Q: How does the starting minibinder sit on its target, the XisI protein?

Target: MERINYSELIQKILKGHLANDLNDTEVQLICDPKEHHYLIINLGWKEAEYQRVYGCIIHIDIKDNKIWIQRDFTEVGIANELLAAGVPKQDIVLGFQAPYKRKFTEFAVG

Starting binder: SEMIRRFRRRLLRVLRRIERGEGEEEPSEELVEQTEELVKGLNEDEIEQAFGLLQAYEATGDLEKLRPIAEDYPVFQRLYDIMMRAKEIGEQ

Backbone model:
């Protein structure tokens, strides 16, 4: 029996990142729980600079019962939040790292 | 930019833990200044790579295991040097 539902955990963590600390632009949570893609997107316009803001802050996939961190621009660190919630290191993959570097991280290689 | 602000905050959090352990006290002024100088020299692609090193460090807690990662990218080496300095200060 699986003790942690990774999809539910990821959604809970990402909802915590919807706070308005992101320069007064909009933050969107995008979840596909069937294909297991979970993203936080920051978008809008900086009025004073007339600058388009569009970027992914967090992108997490679930693949083969492992949590793939494809992007993480958070202050706390998504891997840290997952570890604190009891996710084993061998279930976490740093997807933004080149495959040959993953063996040095103590997370899963794939 | 927003990436720069996020990276700076995360690096300072990591440096605080290396230097002082658990707690909420700011890192030493030297480390704050080194962080400011580092981020001035980085473009956004380099900052994304640097986030990767910080996440790897947070998983292992062992700077020496990260040397192979740091040696492949100039930004990793600069970041690694700051982290080693934080360790030296914390051991004083």
């Amino acid at each position: 029996m699986e003790r942690i539902n990774y999809s539910e955990l990821i959604q809970k963590i990402l909802k915590g990142h919807l706070a308005n600390d992101l320069n007064d632009t909009e933050v969107q949570l995008i979840c596909d729980p069937k294909e297991h893609h979970y993203l936080i997107i920051n978008l809008g316009w900086k009025e004073a600079e007339y600058q388009r803001v569009y970027g992914c802050i967090i992108h997490i996939d679930i693949k083969d019962n492992k949590i793939w961190i494809q992007r993480d621009f958070t202050e706390v660190g998504i891997a840290n939040e997952l570890l604190a919630a009891g996710v084993p290191k061998q279930d976490i993959v740093l997807g933004f790292q080149a495959p040959y570097k993953r063996k040095f991280t103590e997370f899963a290689v794939g | 930019s927003e990436m720069i602000r996020r990276f700076r905050r995360r690096l300072l959090r990591v440096l605080r833990r290396i230097e002082r352990g658990e707690g909420e006290e700011e890192p030493s002024e030297e480390l704050v200044e080194q962080t400011e100088e580092l981020v001035k020299g980085l473009n956004e692609d380099e900052i994304e790579q640097a986030f990767g090193l910080l996440q790897a460090y947070e998983a292992t807690g062992d700077l020496e295991k990260l040397r192979p990662i740091a040696e492949d990218y100039p930004v990793f080496q600069r970041l690694y040097d700051i982290m080693m300095r934080a360790k030296e200060i914390g051991e004083q």

A: All structures and binding outcomes here are computed predictions, and none is measured. On binder helix 1, M3 and R6 lie against target F73, while R9 and R10 meet target E75 in the same loop. Helix 3 stretches from target R71 and F73 to N80, K89 and F107. Helix 4 rests on the target helix that carries K101 and F104.

Q: What does R10H do on binder helix 1?

A: It is predicted to destabilize the complex, so the starting design stays. Binder R10 forms a salt bridge with target D72, hydrogen bonds to the backbone of T74 and lies along E75. With histidine, the binder cannot be placed reliably. A shorter, mostly neutral ring probably cannot replace arginine's reach and hydrogen bonding.

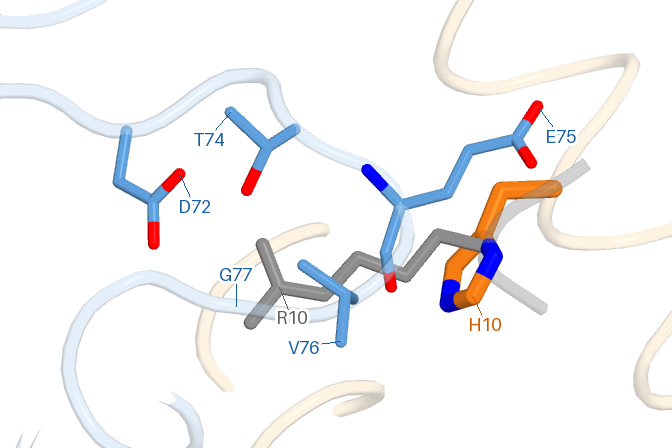
Binder change R10H, with the old side chain in gray, the new one in orange and target residues, including D72, T74 and E75, in blue. Here and below, any dashes link polar atoms that lie close in one sampled model; some don't hold up in repeat predictions, and the text doesn't count them.

Q: And E48Q, on helix 3?

A: This change is predicted to stabilize the complex, giving the best design so far. Binder E48 pairs with target R71 and touches F73. Glutamine gives up the salt bridge but keeps F73, adds F96 and hydrogen bonds to the backbone of target D72. Its amide can donate a hydrogen bond, which glutamate's carboxylate cannot, and that may be the advantage.

Other contacts move too. Binder E44 takes over the pairing with target R71 and meets F73, and binder R13 bonds to the backbone of target E75. The losses include the salt bridge from binder R10 to target D72.

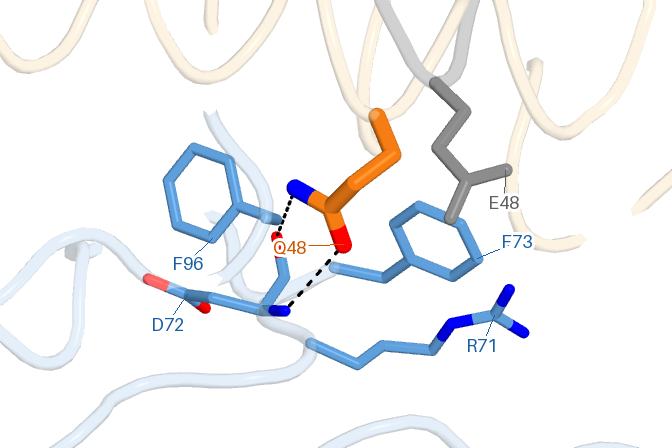
Binder change E48Q beside target R71, D72, F73 and F96.

Q: With Q48 in place, how does E58M on the same helix fare?

A: It is predicted to destabilize the complex greatly, and E58 stays. The glutamate accepts a hydrogen bond from target N80, whereas the methionine variant has no dependable pose. Losing a polar partner for that amide is a plausible cause.

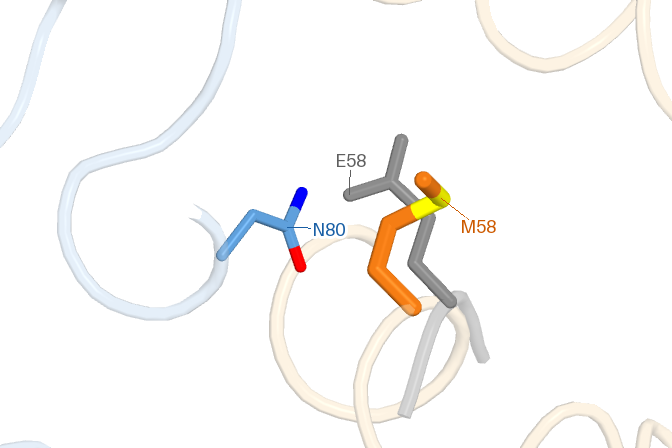
Binder change E58M beside target N80.

Q: What about I69H, on helix 4?

A: The prediction is a destabilized complex, so the change is dropped. Binder I69 rests against the ring of target F104, and with histidine the binder's placement becomes uncertain. The more polar side chain may be a poor match for this hydrophobic surface.

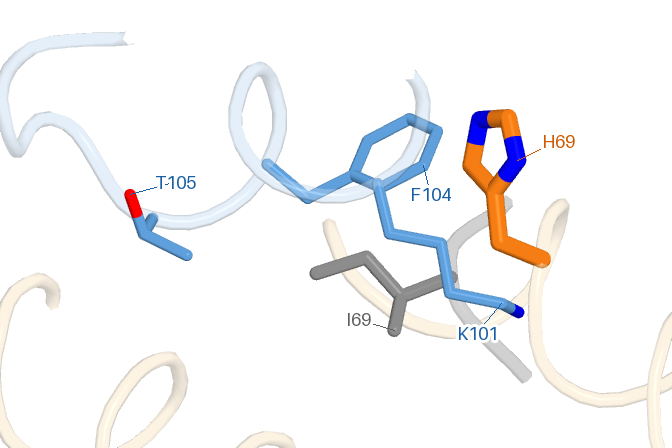
Binder change I69H with target K101, F104 and T105.

Q: And I69L at that position?

A: Leucine is predicted to stabilize the complex, and it joins Q48 in the best design so far. It keeps the contact with target F104, extends to K101 and T105, and makes a backbone hydrogen bond to K101. Elsewhere, binder I47 settles against target F73. Leucine is hydrophobic like isoleucine but branches farther from the backbone, which seems to fit this target helix better.

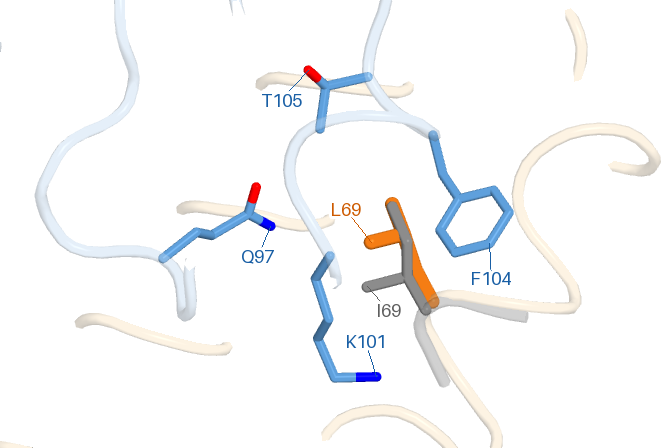
Binder change I69L with target Q97, K101, F104 and T105.

Q: Back on helix 3, what comes of E58Y?

A: A large destabilization is predicted, and glutamate is retained. Tyrosine touches target N80 but lacks the hydrogen bond that E58 makes there. Binder R6 also leaves target I57, binder E44 leaves target F73, and binder R13 loses its bond to the backbone of target E75. Taken with methionine, this suggests that N80 needs a well-placed hydrogen bond acceptor more than bulk.

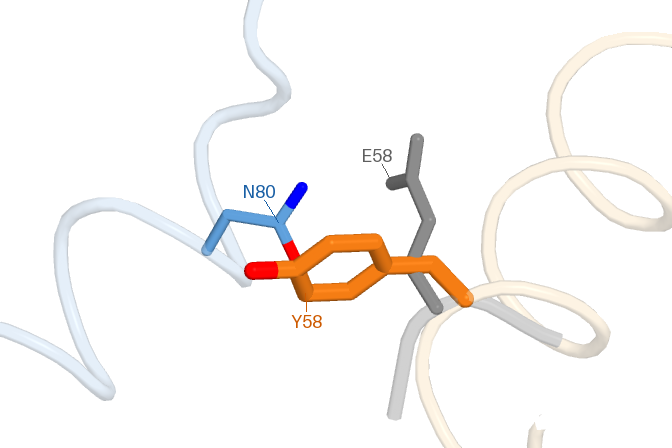
Binder change E58Y next to target N80.

Q: How about its neighbor, A59V?

A: This variant is predicted to stabilize the complex and becomes the best design so far. Binder A59 touches target F107 and makes a backbone hydrogen bond to K89. Valine loses that bond but nestles against both residues. Its extra methyl groups probably fill space between the phenylalanine ring and the lysine's hydrocarbon stem.

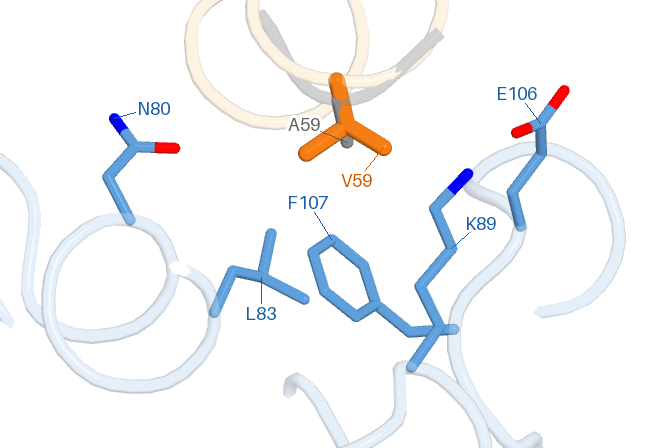
Binder change A59V near target L83, K89 and F107.

Q: With V59 carried forward, what does Q55N do in the middle of helix 3?

A: It is predicted to destabilize the complex strongly, so Q55 remains. In the best design so far, that glutamine fits against target A79, L94 and F107 and hydrogen bonds to N80. Asparagine only grazes A79, L94, F96 and F107, and the N80 bond is gone. Binder R13 also loses its salt bridge with target E75. The amide is the same, but a side chain shorter by one methylene apparently cannot deliver it far enough.

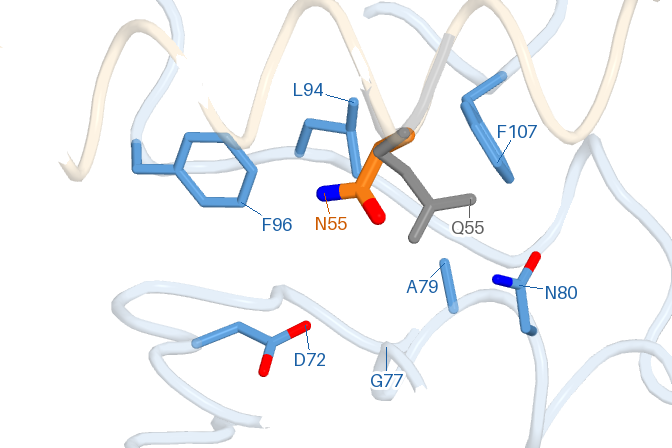
Binder change Q55N among target A79, N80, L94, F96 and F107.

Q: And a longer side chain there, Q55R?

A: Arginine is also predicted to destabilize the complex by a wide margin, and it is set aside. No trustworthy pose emerges to show what replaces glutamine's contacts. A large charged group may be hard to accommodate among target A79, L94 and F107, so the site seems to select for both size and chemistry.

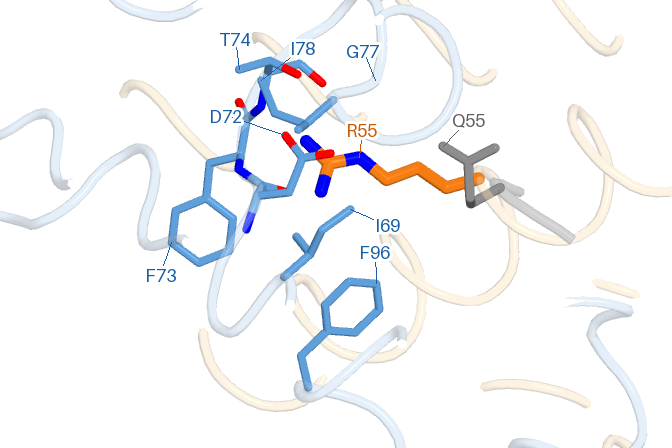
Binder change Q55R, with the variant laid onto the earlier design's pose, near target D72, F73, T74 and F96.

Q: What happens with F76L, on binder helix 5?

A: It is predicted to stabilize the complex greatly, and the best design so far now includes it. Binder F76 leans on target K101, while leucine hardly reaches that residue. The contacts do not explain so large a gain. Leucine might let the binder's own helices settle differently, but that is conjecture.

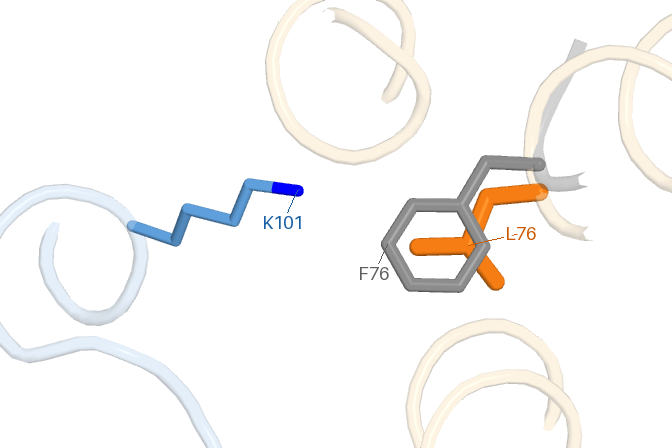
Binder change F76L beside target K101.

Q: How does P68W on helix 4 compare?

A: Predicted stability is essentially unchanged, so proline stays. Both side chains lie against target F104, and the much larger tryptophan finds no additional partner. Extra aromatic surface seems to offer little here.

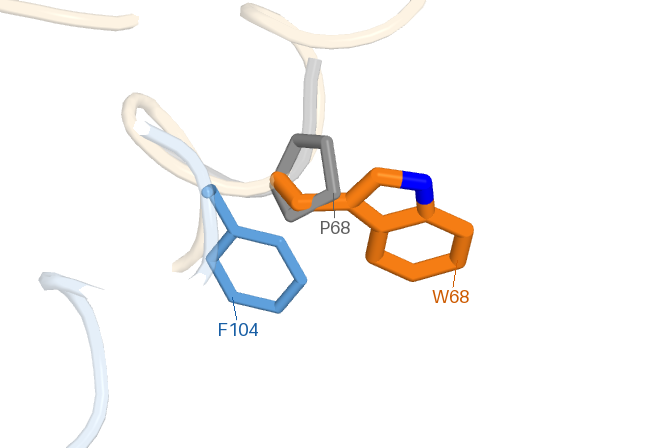
Binder change P68W beside target F104.

Q: Returning to helix 1, what about R10K?

A: Lysine is predicted to destabilize the complex severely and is not kept. At this stage binder R10 lies along target E75 and hydrogen bonds to the backbones of T74 and E75. Lysine preserves the E75 contacts but loses T74. New contacts appear, including a salt bridge from binder D45 to target R71, but binder Q55 loses its hold on target A79 and N80. Positive charge alone appears insufficient, perhaps because arginine's broad guanidinium group can span neighboring backbone carbonyls.

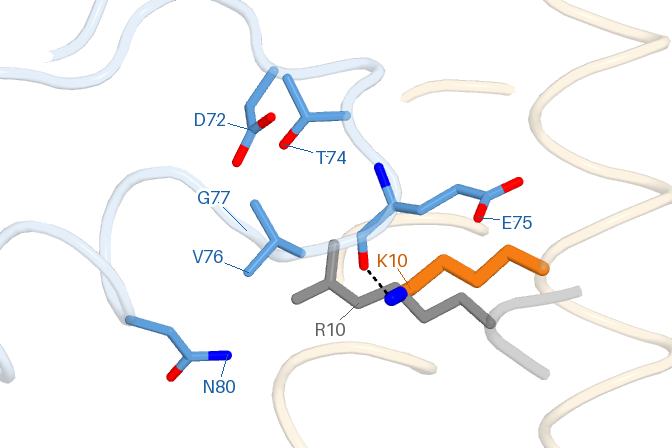
Binder change R10K with target D72, T74, E75 and N80.

Q: And L76I, on helix 5?

A: The complex is predicted to be about as stable as before, and leucine stays. Binder L76 only brushes target K101, and isoleucine has no persistent contact with the target. That fits a position where these two aliphatic residues contribute little directly to the interface.

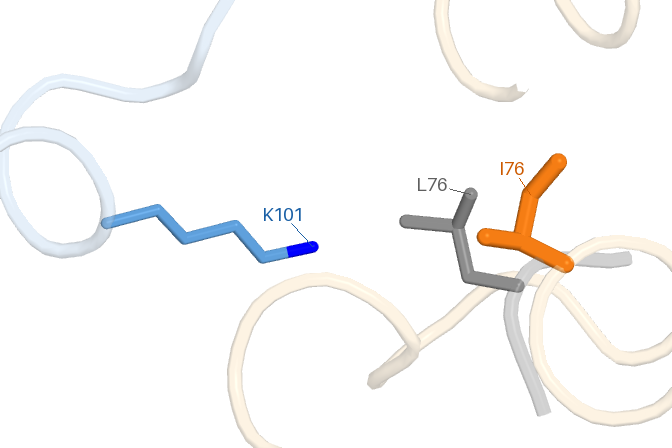
Binder change L76I near target K101.

Q: What is the result of R10I on helix 1?

A: The predicted effect is a large destabilization, so arginine remains. Isoleucine still touches target E75, but its side chain cannot hydrogen bond to the loop's backbone. The binder shifts, with its E2 now pairing with target K46 and its R6 bonding to the backbone of target F73. Meanwhile binder R9 loses its salt bridge and packing with target E75. The backbone bonds from R10 may help hold helix 1 in register.

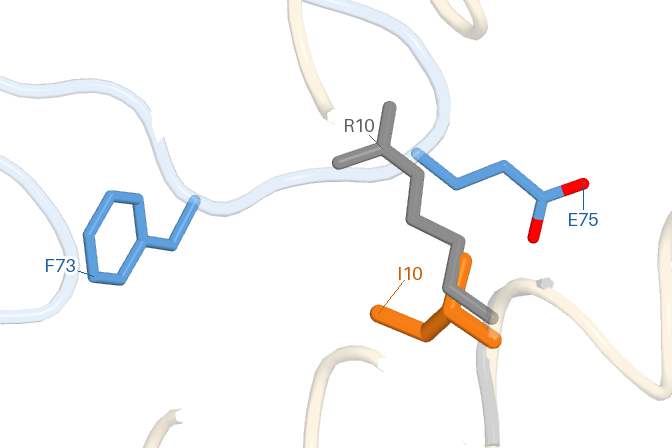
Binder change R10I, with the old binder laid onto the new pose, beside target F73 and E75.

Q: What does F51I do on helix 3?

A: It leaves the predicted stability about level, and F51 is retained. Either side chain sits against target F73. Binder R6 gains contact with target T74, while binder R10 loses its bond to the backbone of target E75. Hydrophobic contact seems to be enough at position 51, with no need for an aromatic ring.

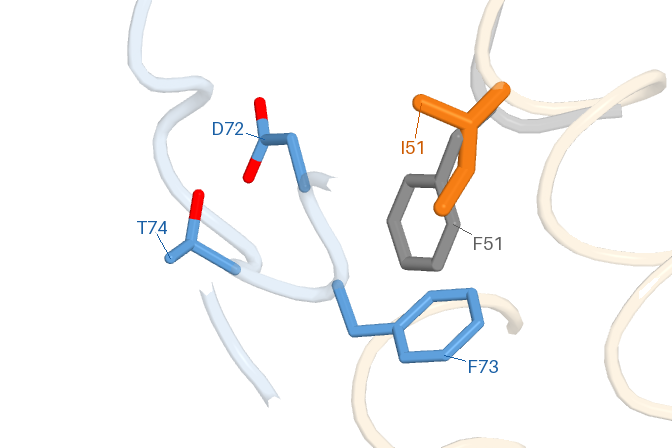
Binder change F51I with target D72, F73 and T74.

Q: And R10N, on helix 1?

A: Asparagine is predicted to destabilize the complex sharply, and it is dropped. It keeps arginine's packing and backbone bond with target E75 but misses T74. Binder Q55 turns to target D72, giving up A79, N80 and F107, and binder Y73 picks up target K101. Lysine, isoleucine and asparagine all lack the T74 bond, which suggests that it is an important part of arginine's contribution.

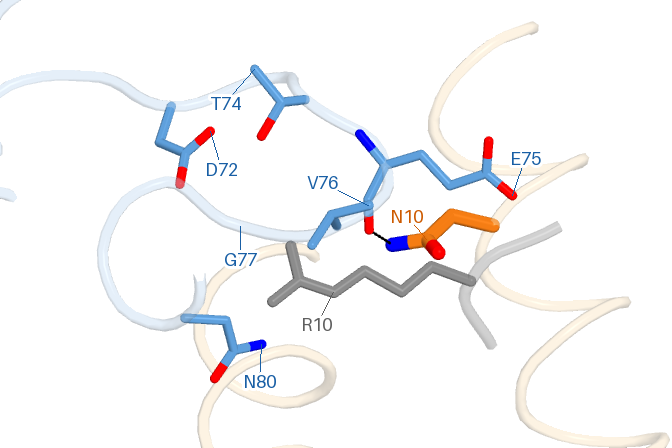
Binder change R10N with target D72, T74, E75 and N80.

Q: Which design comes out best overall?

A: The one combining E48Q, A59V, I69L and F76L, which is predicted to form a far more stable complex than the start, with a confidently modelled interface.

Final binder: SEMIRRFRRRLLRVLRRIERGEGEEEPSEELVEQTEELVKGLNEDEIQQAFGLLQAYEVTGDLEKLRPLAEDYPVLQRLYDIMMRAKEIGEQ

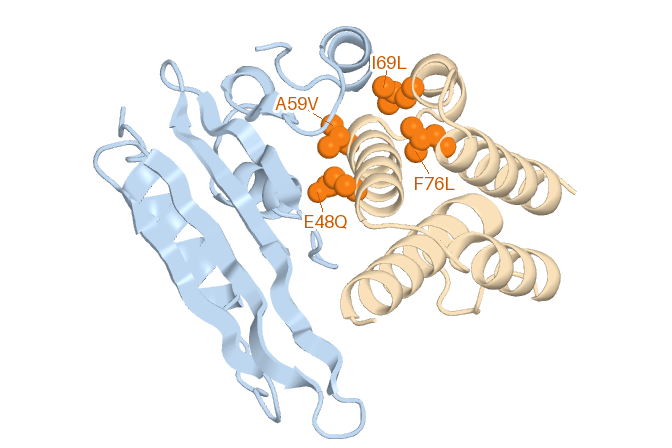
The whole final complex, with the target in pale blue, the binder in pale orange and the side chains that differ from the start as orange spheres.

Q: What does this target want from a binder?

A: The predictions favor polar side chains with the right reach: arginine at binder position 10 for the backbone of target T74 and E75, glutamine at 48 for the backbone of target D72, and glutamine at 55 and glutamate at 58 for target N80. Around them, binder R9 and R13 pair with target E75, and binder E44 with target R71.

They also favor well-fitted hydrophobic residues: valine at binder 59 against target K89 and F107, leucine at 69 against target K101, F104 and T105, and phenylalanine or isoleucine at 51 against target F73. At binder 76 they prefer leucine or isoleucine to phenylalanine, despite little direct contact, while tryptophan at 68 brings no benefit.

They weigh against histidine, lysine, isoleucine or asparagine at binder 10, asparagine or arginine at 55, methionine or tyrosine at 58, and histidine at 69. Even a change that preserves a charge or an amide can cost much predicted stability if that group no longer reaches its partner.